Mutating an antibody Fv against the ribonuclease P protein component

The target, from a Planctomycetota bacterium: MTSETTNQCLPRNVQLRSKRDYADVYANGVRVRGKYMRIVAAPTTKEVGARMGLSVGRKFESSAVSRNRVRRVLREAFRLQRHQLPALDLILIPNARGRSYRTPIIEDELLQLCADAWSKIEQG

The starting Fv: VH: EVQLQQSGPELEKPGASVKISCKASGYTKKNYFMNWVKQSNGKSLEWIGNIQTKIDYTSYNQKFKGRATLTVDKSSSTAYMQLKSLTSEDSAVYYCARSINFEYGMDYWGQGTTLTVSS VL: DIQMTQSPASLSASVGETVTITCRASKNIYKYLAWYQQKQGKSPQLLVYNADKLAEGVPSRFSGSGSGTQFSLKINSLQPEDFGSYYCQHGSSRLLTFGGGTKLEIK

Folding the sequences together gives this model.
Amino acid sequence: MTSETTNQCLPRNVQLRSKRDYADVYANGVRVRGKYMRIVAAPTTKEVGARMGLSVGRKFESSAVSRNRVRRVLREAFRLQRHQLPALDLILIPNARGRSYRTPIIEDELLQLCADAWSKIEQG
Amino acid sequence: EVQLQQSGPELEKPGASVKISCKASGYTKKNYFMNWVKQSNGKSLEWIGNIQTKIDYTSYNQKFKGRATLTVDKSSSTAYMQLKSLTSEDSAVYYCARSINFEYGMDYWGQGTTLTVSS
Amino acid sequence: DIQMTQSPASLSASVGETVTITCRASKNIYKYLAWYQQKQGKSPQLLVYNADKLAEGVPSRFSGSGSGTQFSLKINSLQPEDFGSYYCQHGSSRLLTFGGGTKLEIK
Repeated sequence: MTSETTNQCLPRNVQLRSKRDYADVYANGVRVRGKYMRIVAAPTTKEVGARMGLSVGRKFESSAVSRNRVRRVLREAFRLQRHQLPALDLILIPNARGRSYRTPIIEDELLQLCADAWSKIEQG
Repeated sequence: EVQLQQSGPELEKPGASVKISCKASGYTKKNYFMNWVKQSNGKSLEWIGNIQTKIDYTSYNQKFKGRATLTVDKSSSTAYMQLKSLTSEDSAVYYCARSINFEYGMDYWGQGTTLTVSS
Repeated sequence: DIQMTQSPASLSASVGETVTITCRASKNIYKYLAWYQQKQGKSPQLLVYNADKLAEGVPSRFSGSGSGTQFSLKINSLQPEDFGSYYCQHGSSRLLTFGGGTKLEIK
């Protein structure tokens, strides 16, 4: 079994990991907002397709357990559809305090926000 | 069994527009990309662009930006490629081709539509 | 933009021979490469995706290999139906690029 043969895998090369990765996206990315989250998105410099990072802080949710649950939902939504997303480096930033984050809802919103970001990038 | 059926041959004059259709059948309505590919002189393959059929987001080869327009009619499962401001350089065979995503290749192709642009 | 350099442009071989076609990417494209076969007068057909995975129905005498910038398609024990043109292709959601093609002819 390899990460390339399962839909369940989230390989390291599709995750933003370093402070520099995050800084580059914040500096160069476009911003779009939805009901559950906003994203910062920049064209990726890697030939792996979309890459994902998270920004889930205490301003959004003070409980560490609750923050980790939201992170899991955001990662799962990305993992399940990443091959359908534009080739963007993404930072996902939840903004719907008190709402229930459910994977199918986040999948749909993520797809739409990435399309909106891509359109912004192409317009210049 | 997935099938892609394209519209028939086109003969046009320079400066005109053409719209080629690609009807899909045998699908279980899944999210996918419909790609369009130009083949000149029976040899070189050139990607024109694609449309992601769930949310109609489009991507274009820069060479065709502004001249090509990709659409899909979900009710008839038919994708369209419109190419305007035709020149003789647009004479070629045009294919539609499905991909589940851009990483897994184009697994089903239409039969091709021949476009001839002459004065 | 990613440039795909495919070689050779043409190749003559006999039935029963083994041939190899190569494709080189200008940047690391990991394993995001596909191979297509096109017979005279027909549409292209997918042979290999993700560099080394055979598409459904493709005979095991075809195999793909490579990652990064160097990729190969190998055809063991050529059959009469294998003659035609072969193309490599790299793709992302923004840009898909084909190699220049290889015409495989009977010797």

The site combines helical target residues (His83, Gln84, Asp108, Leu111, Ala115, Trp118) with loop residues (Glu47 to Gly49, Pro86). Binder residues are labelled heavy or light, and all others belong to the target. Numbering is sequential along each chain. Structures and outcomes alike are computed rather than measured, so real binding may differ. Each design is compared with the baseline, the best design so far.

1. Heavy Q52E is predicted to diminish binding. Heavy Gln52 in CDR-H2 hydrogen-bonds to Gln84, while the variant cannot be placed reliably. Glutamate has a similar shape but adds a charge and cannot donate a hydrogen bond, either of which may suit this spot poorly.

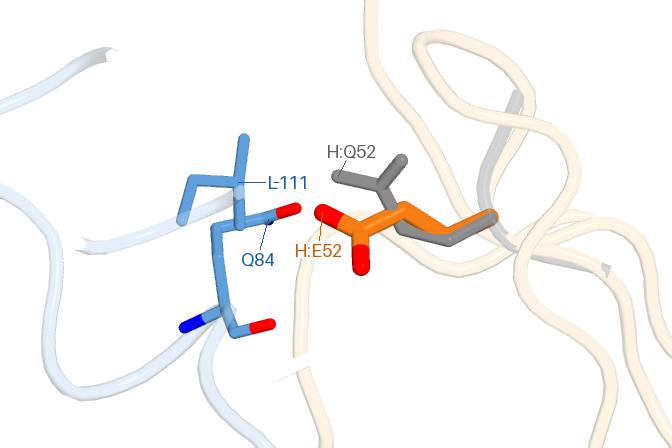
Heavy Q52E laid onto the earlier pose near Gln84 and Leu111, with the old side chain gray, the new one orange and target residues blue. Dashes in these pictures mark polar contacts in a single prediction; the description keeps to bonds found in a majority of the models.

2. For heavy F33A with heavy Y57F, the predicted effect is strongly negative. Heavy Phe33 rests against Gln84, and heavy Tyr57 against Pro86, Ala115 and Trp118. No dependable pose emerges. Losing a whole ring could cost packing, but the lost hydroxyl may matter too.

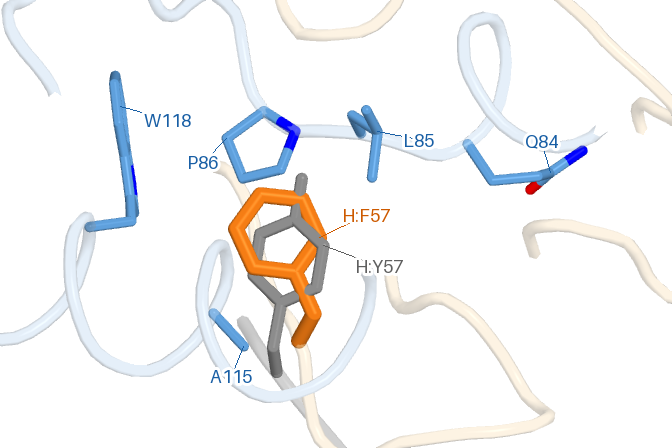
Heavy Y57F with Gln84, Leu85, Pro86, Ala115 and Trp118.

3. With heavy N101H and heavy F102W, the Fv is predicted to bind more weakly. In CDR-H3, heavy Asn101 touches His83 and heavy Phe102 touches Gly49. Both replacements are bulkier, so crowding is possible, but the pose is too uncertain to blame either.

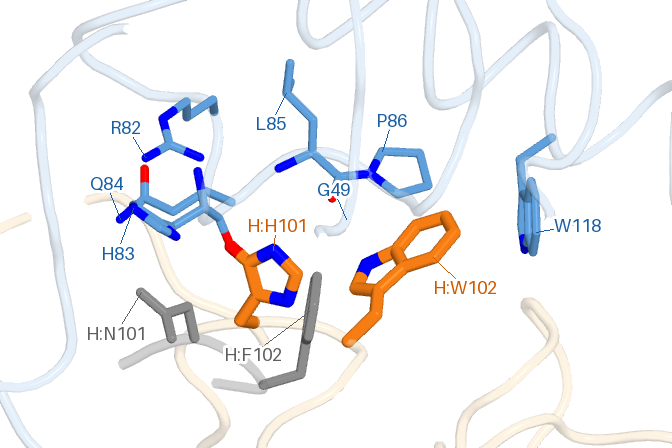
Heavy N101H and F102W near Gly49, Arg82 to Pro86 and Trp118.

4. Light Y32I plus light S93I is computed to be unfavorable. Light Tyr32 covers Val48, and light Ser93 only grazes Leu85 and Pro86. Isoleucine may be a poor substitute for the flat ring, though there is no trustworthy pose to check.

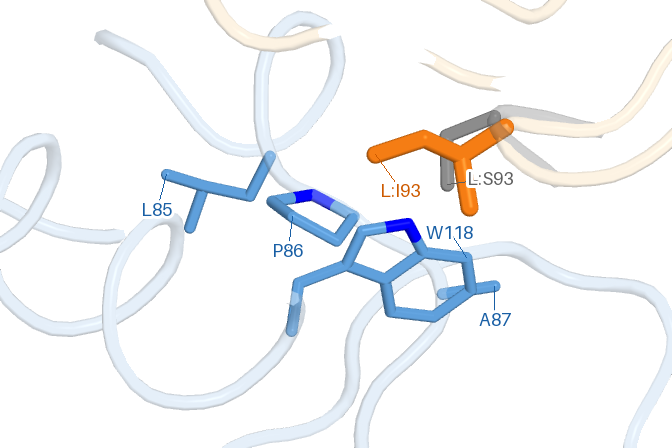
Light S93I laid onto the earlier pose beside Leu85, Pro86, Ala87 and Trp118.

5. Heavy I55V with heavy F102W is predicted to boost binding. The pose shifts, and heavy Val55 reaches Gln112 and Ala115 as well as Leu111. Heavy Trp102 spreads over Val48, Gly49 and His83, with hydrogen bonds to the backbone of His83 and Leu85. Its indole offers more surface than phenylalanine, plus an NH donor. Light Lys27 also gains a salt bridge to Glu47. The tryptophan appears in design 3 too, so its partner mutation evidently matters. Both mutations enter the baseline.

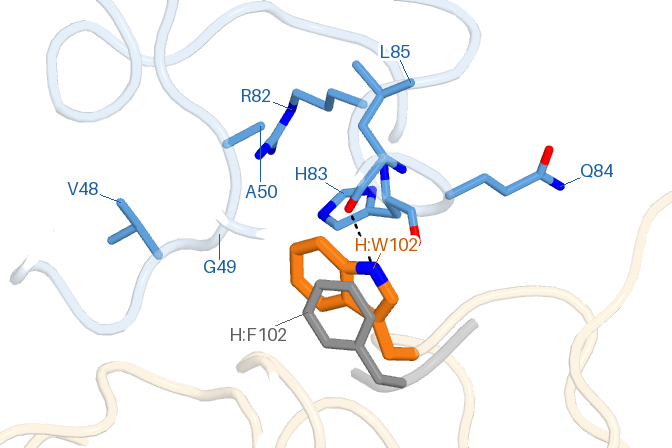
Heavy F102W among Val48 to Ala50 and Arg82 to Leu85.

6. Heavy Q52N, V55I and W102F together are predicted to diminish binding sharply. The last two undo design 5: heavy Ile55 misses Gln112, and heavy Phe102 gives up Val48 and the backbone hydrogen bonds. The light Lys27 salt bridge goes too. Heavy Asn52 still bonds to Gln84, so the reversions are plausible causes, although the shorter amide may contribute.

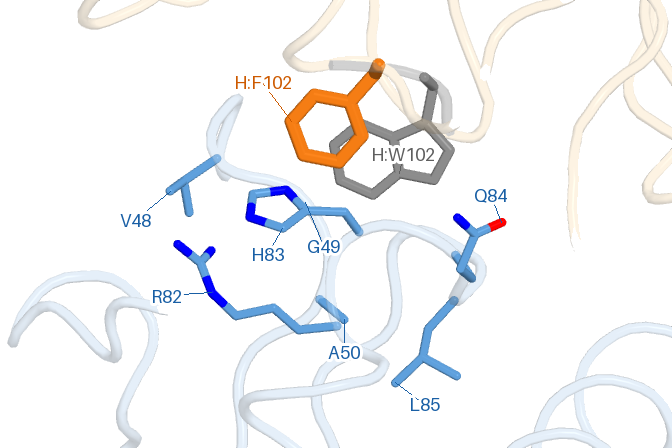
Heavy W102F among Val48 to Ala50 and Arg82 to Leu85.

7. Heavy I100E with light L96S is computed to be highly unfavorable. Heavy Ile100 hydrogen-bonds to Gln84 through its backbone, while light Leu96 has no lasting target contact. The variant's placement is uncertain. Both mutations remove hydrophobic side chains that might support the binding loops.

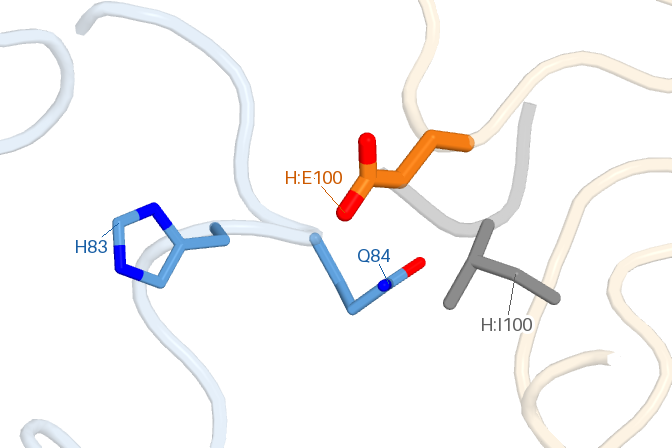
Heavy I100E beside His83 and Gln84.

8. Combining heavy N101S, light S92R and light R94G gives a strongly negative predicted effect. Heavy Ser101 keeps touching His83, and light Arg92 turns a glancing contact with Glu47 into a salt bridge and hydrogen bond. However, light Gly94 loses the arginine's packing on Trp118, and heavy Trp102 loses Val48 and its backbone-to-backbone bond with His83. These losses may outweigh the new charge pair.

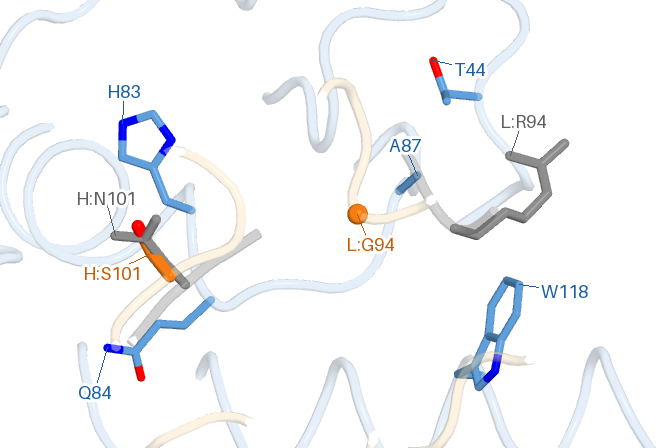
Heavy N101S and light R94G with Thr44, His83, Gln84, Ala87 and Trp118.

9. Light K27Y is predicted to bind much more tightly. This CDR-L1 mutation removes the salt bridge to Glu47, which the tyrosine only brushes. Meanwhile, light Ile29 and Tyr32 gain packing on Glu47 and light His90 hydrogen-bonds to it, though light Ile2 loses contact. The benefit may come from seating the glutamate better among these neighbors. This becomes the baseline.

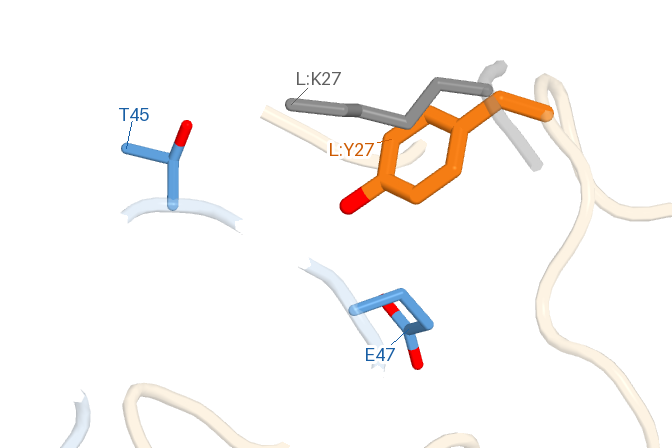
Light K27Y beside Thr45 and Glu47.

10. Heavy Y32S, light N28F and light S93R together are computed to be very unfavorable. In the baseline, heavy Tyr32 makes no stable target contact, light Asn28 skims Glu47 and light Ser93 sits against Ala87. Arginine might crowd that spot, but without a credible pose the cause stays open.

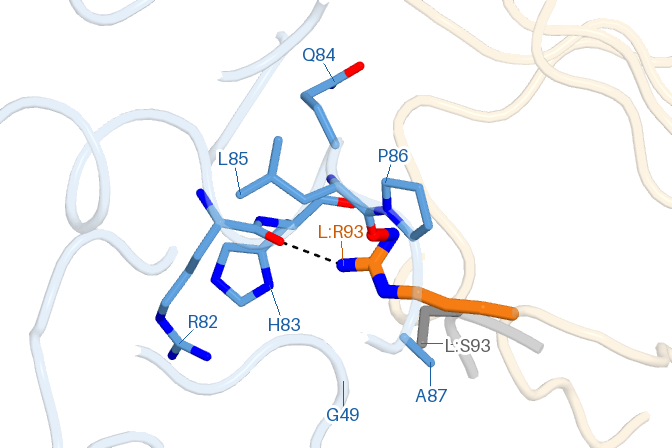
Light S93R near Gly49 and Arg82 to Ala87.

11. Light L96S alone is predicted to diminish binding. Neither side chain holds a target contact, yet heavy Lys54 leaves Leu111, and light Ile29 and Tyr32 stop packing on Glu47. The leucine probably acts indirectly, bracing the loops where the two chains meet.

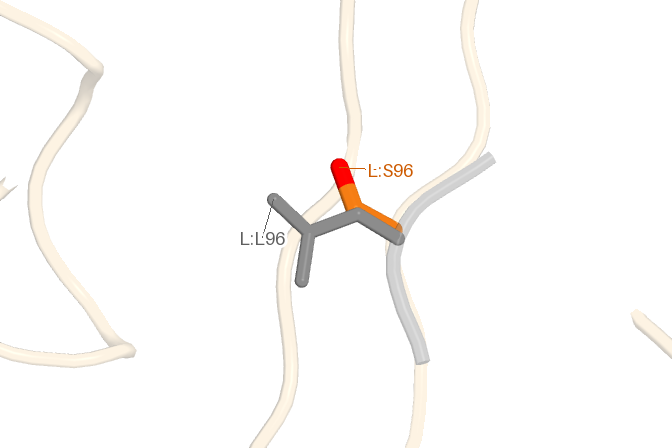
Light L96S, with no target residue close enough to draw.

12. For heavy I100E alone, the predicted effect is strongly negative. The backbone bond to Gln84 survives, and heavy Lys54 loses its packing on Leu111, which hardly explains so large a drop. Repulsion from nearby Glu4 or lost hydrophobic support might. Both halves of design 7 thus fare poorly separately.

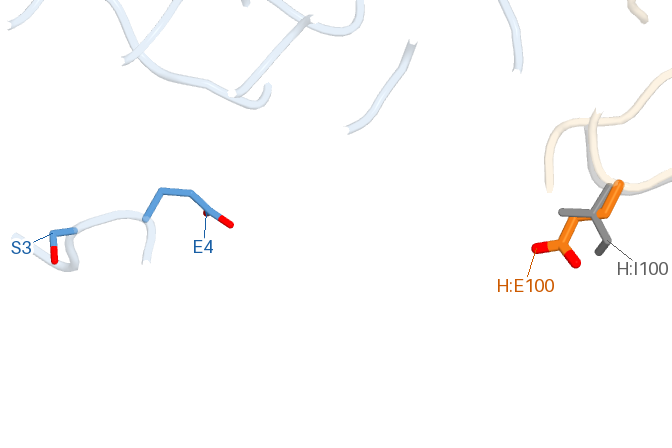
Heavy I100E near Ser3 and Glu4.

13. With light S93M and light R94L, the Fv is predicted to bind far more weakly. It adopts a different pose, in which light Met93 loses the serine's contact with Ala87. Light Leu94 lies on Ala115, Trp118 and Ser119, whereas the arginine lay on Thr45 and Ala87. The new hydrophobic contacts apparently cannot make up for the displacement.

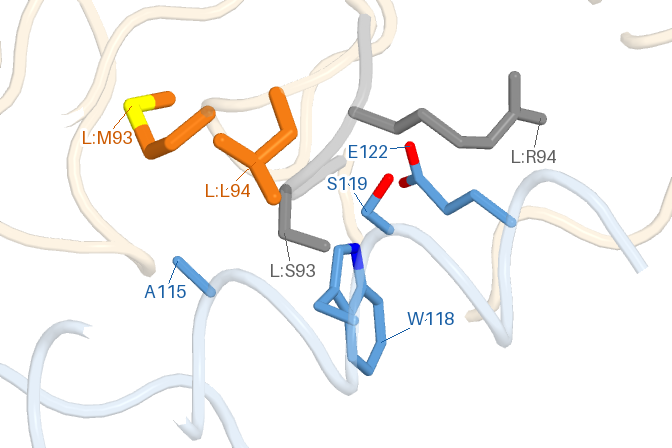
Light R94L and S93M near Ala115, Trp118, Ser119 and Glu122, with the old binder laid onto the new pose.

14. Heavy D56G, light G91E and light S93P together are predicted to boost binding. Heavy position 56 makes no steady contact before or after, and light position 91 loses its faint touch on Glu47. Light Pro93 retains Ala87 and may stiffen CDR-L3. Light Tyr27 now packs against and hydrogen-bonds to Glu47, and heavy Asn31 packs on Gln84. Against that, light Ile29 and His90 lose packing on Glu47, and heavy Trp102 loses a bond to the His83 backbone. No single mutation can be credited, and all three join the baseline.

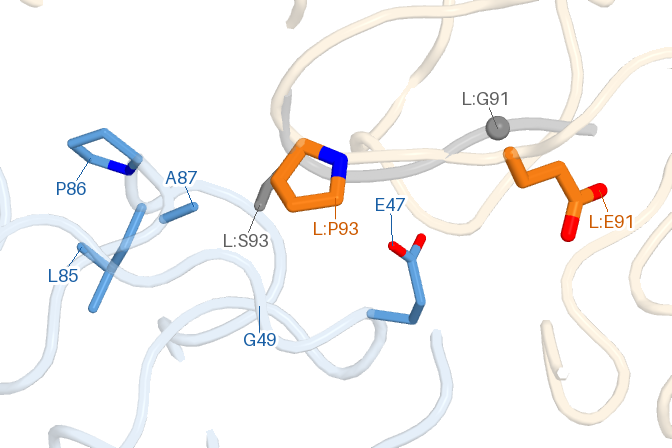
Light S93P and G91E with Glu47, Gly49 and Leu85 to Ala87.

15. Heavy N31V plus heavy D107I is computed to be unfavorable. Heavy Val31 keeps the contact with Gln84, and heavy Ile107 reaches Glu4, which the aspartate did not. But the pose shifts, costing heavy Trp102 its bond to the Arg82 backbone and light Tyr32 its packing on Glu47. Nonpolar side chains may suit these polar partners poorly.

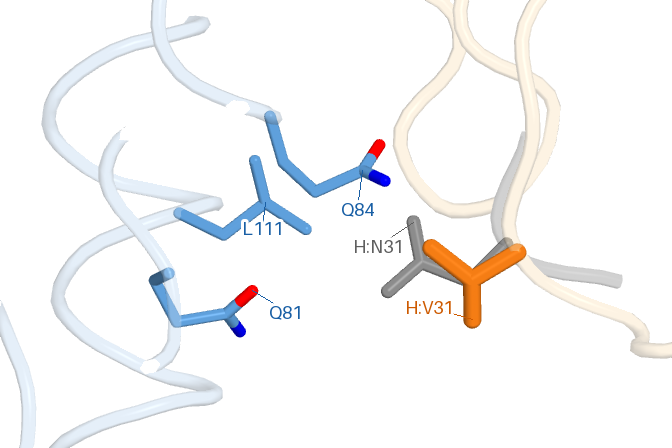
Heavy N31V beside Gln81, Gln84 and Leu111.

The best overall is design 14, predicted to bind far more tightly than the start, with a confidently modelled interface. It carries heavy I55V, D56G and F102W and light K27Y, G91E and S93P: VH: EVQLQQSGPELEKPGASVKISCKASGYTKKNYFMNWVKQSNGKSLEWIGNIQTKVGYTSYNQKFKGRATLTVDKSSSTAYMQLKSLTSEDSAVYYCARSINWEYGMDYWGQGTTLTVSS VL: DIQMTQSPASLSASVGETVTITCRASYNIYKYLAWYQQKQGKSPQLLVYNADKLAEGVPSRFSGSGSGTQFSLKINSLQPEDFGSYYCQHESPRLLTFGGGTKLEIK

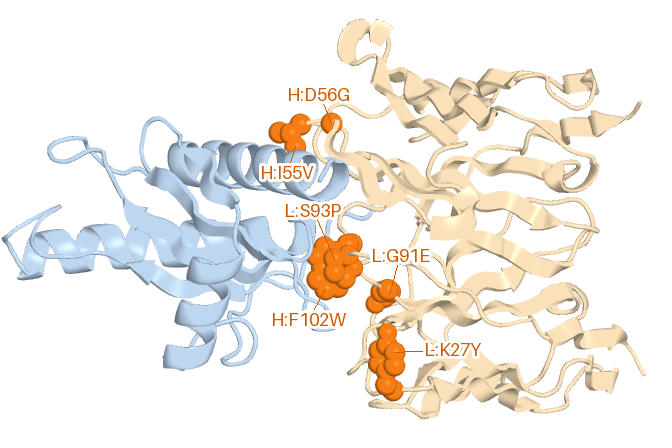
The final complex, with the target pale blue, the binder pale orange and side chains that differ from the start as orange spheres.

The predictions favor a binder centered on His83 and Gln84. Keep the neutral amide of heavy Gln52, the ring of heavy Phe33 and a hydrophobic heavy Ile100 around Gln84, with heavy Asn101 against His83. Heavy Trp102 supplies a broad, hydrogen-bonding aromatic between His83 and Val48, and is favored together with a compact heavy Val55 on the Leu111 helix. Heavy Tyr57 covers Pro86, Ala115 and Trp118, while heavy Lys29, Lys54 and Lys65 pair with Glu4, Asp108 and Glu122.

On the light chain, the predictions favor surrounding Glu47 with Tyr27, Tyr30, Tyr32, His90 and Arg94 of that chain, and placing a compact Pro93 of the same chain against Ala87. They disfavor glutamate at heavy 52 or 100, serine at light 96 and, with less certainty because the mutations came in groups, replacing light Arg94 or heavy Asn101. An extra salt bridge is no guarantee of better predicted binding if the packing around it suffers.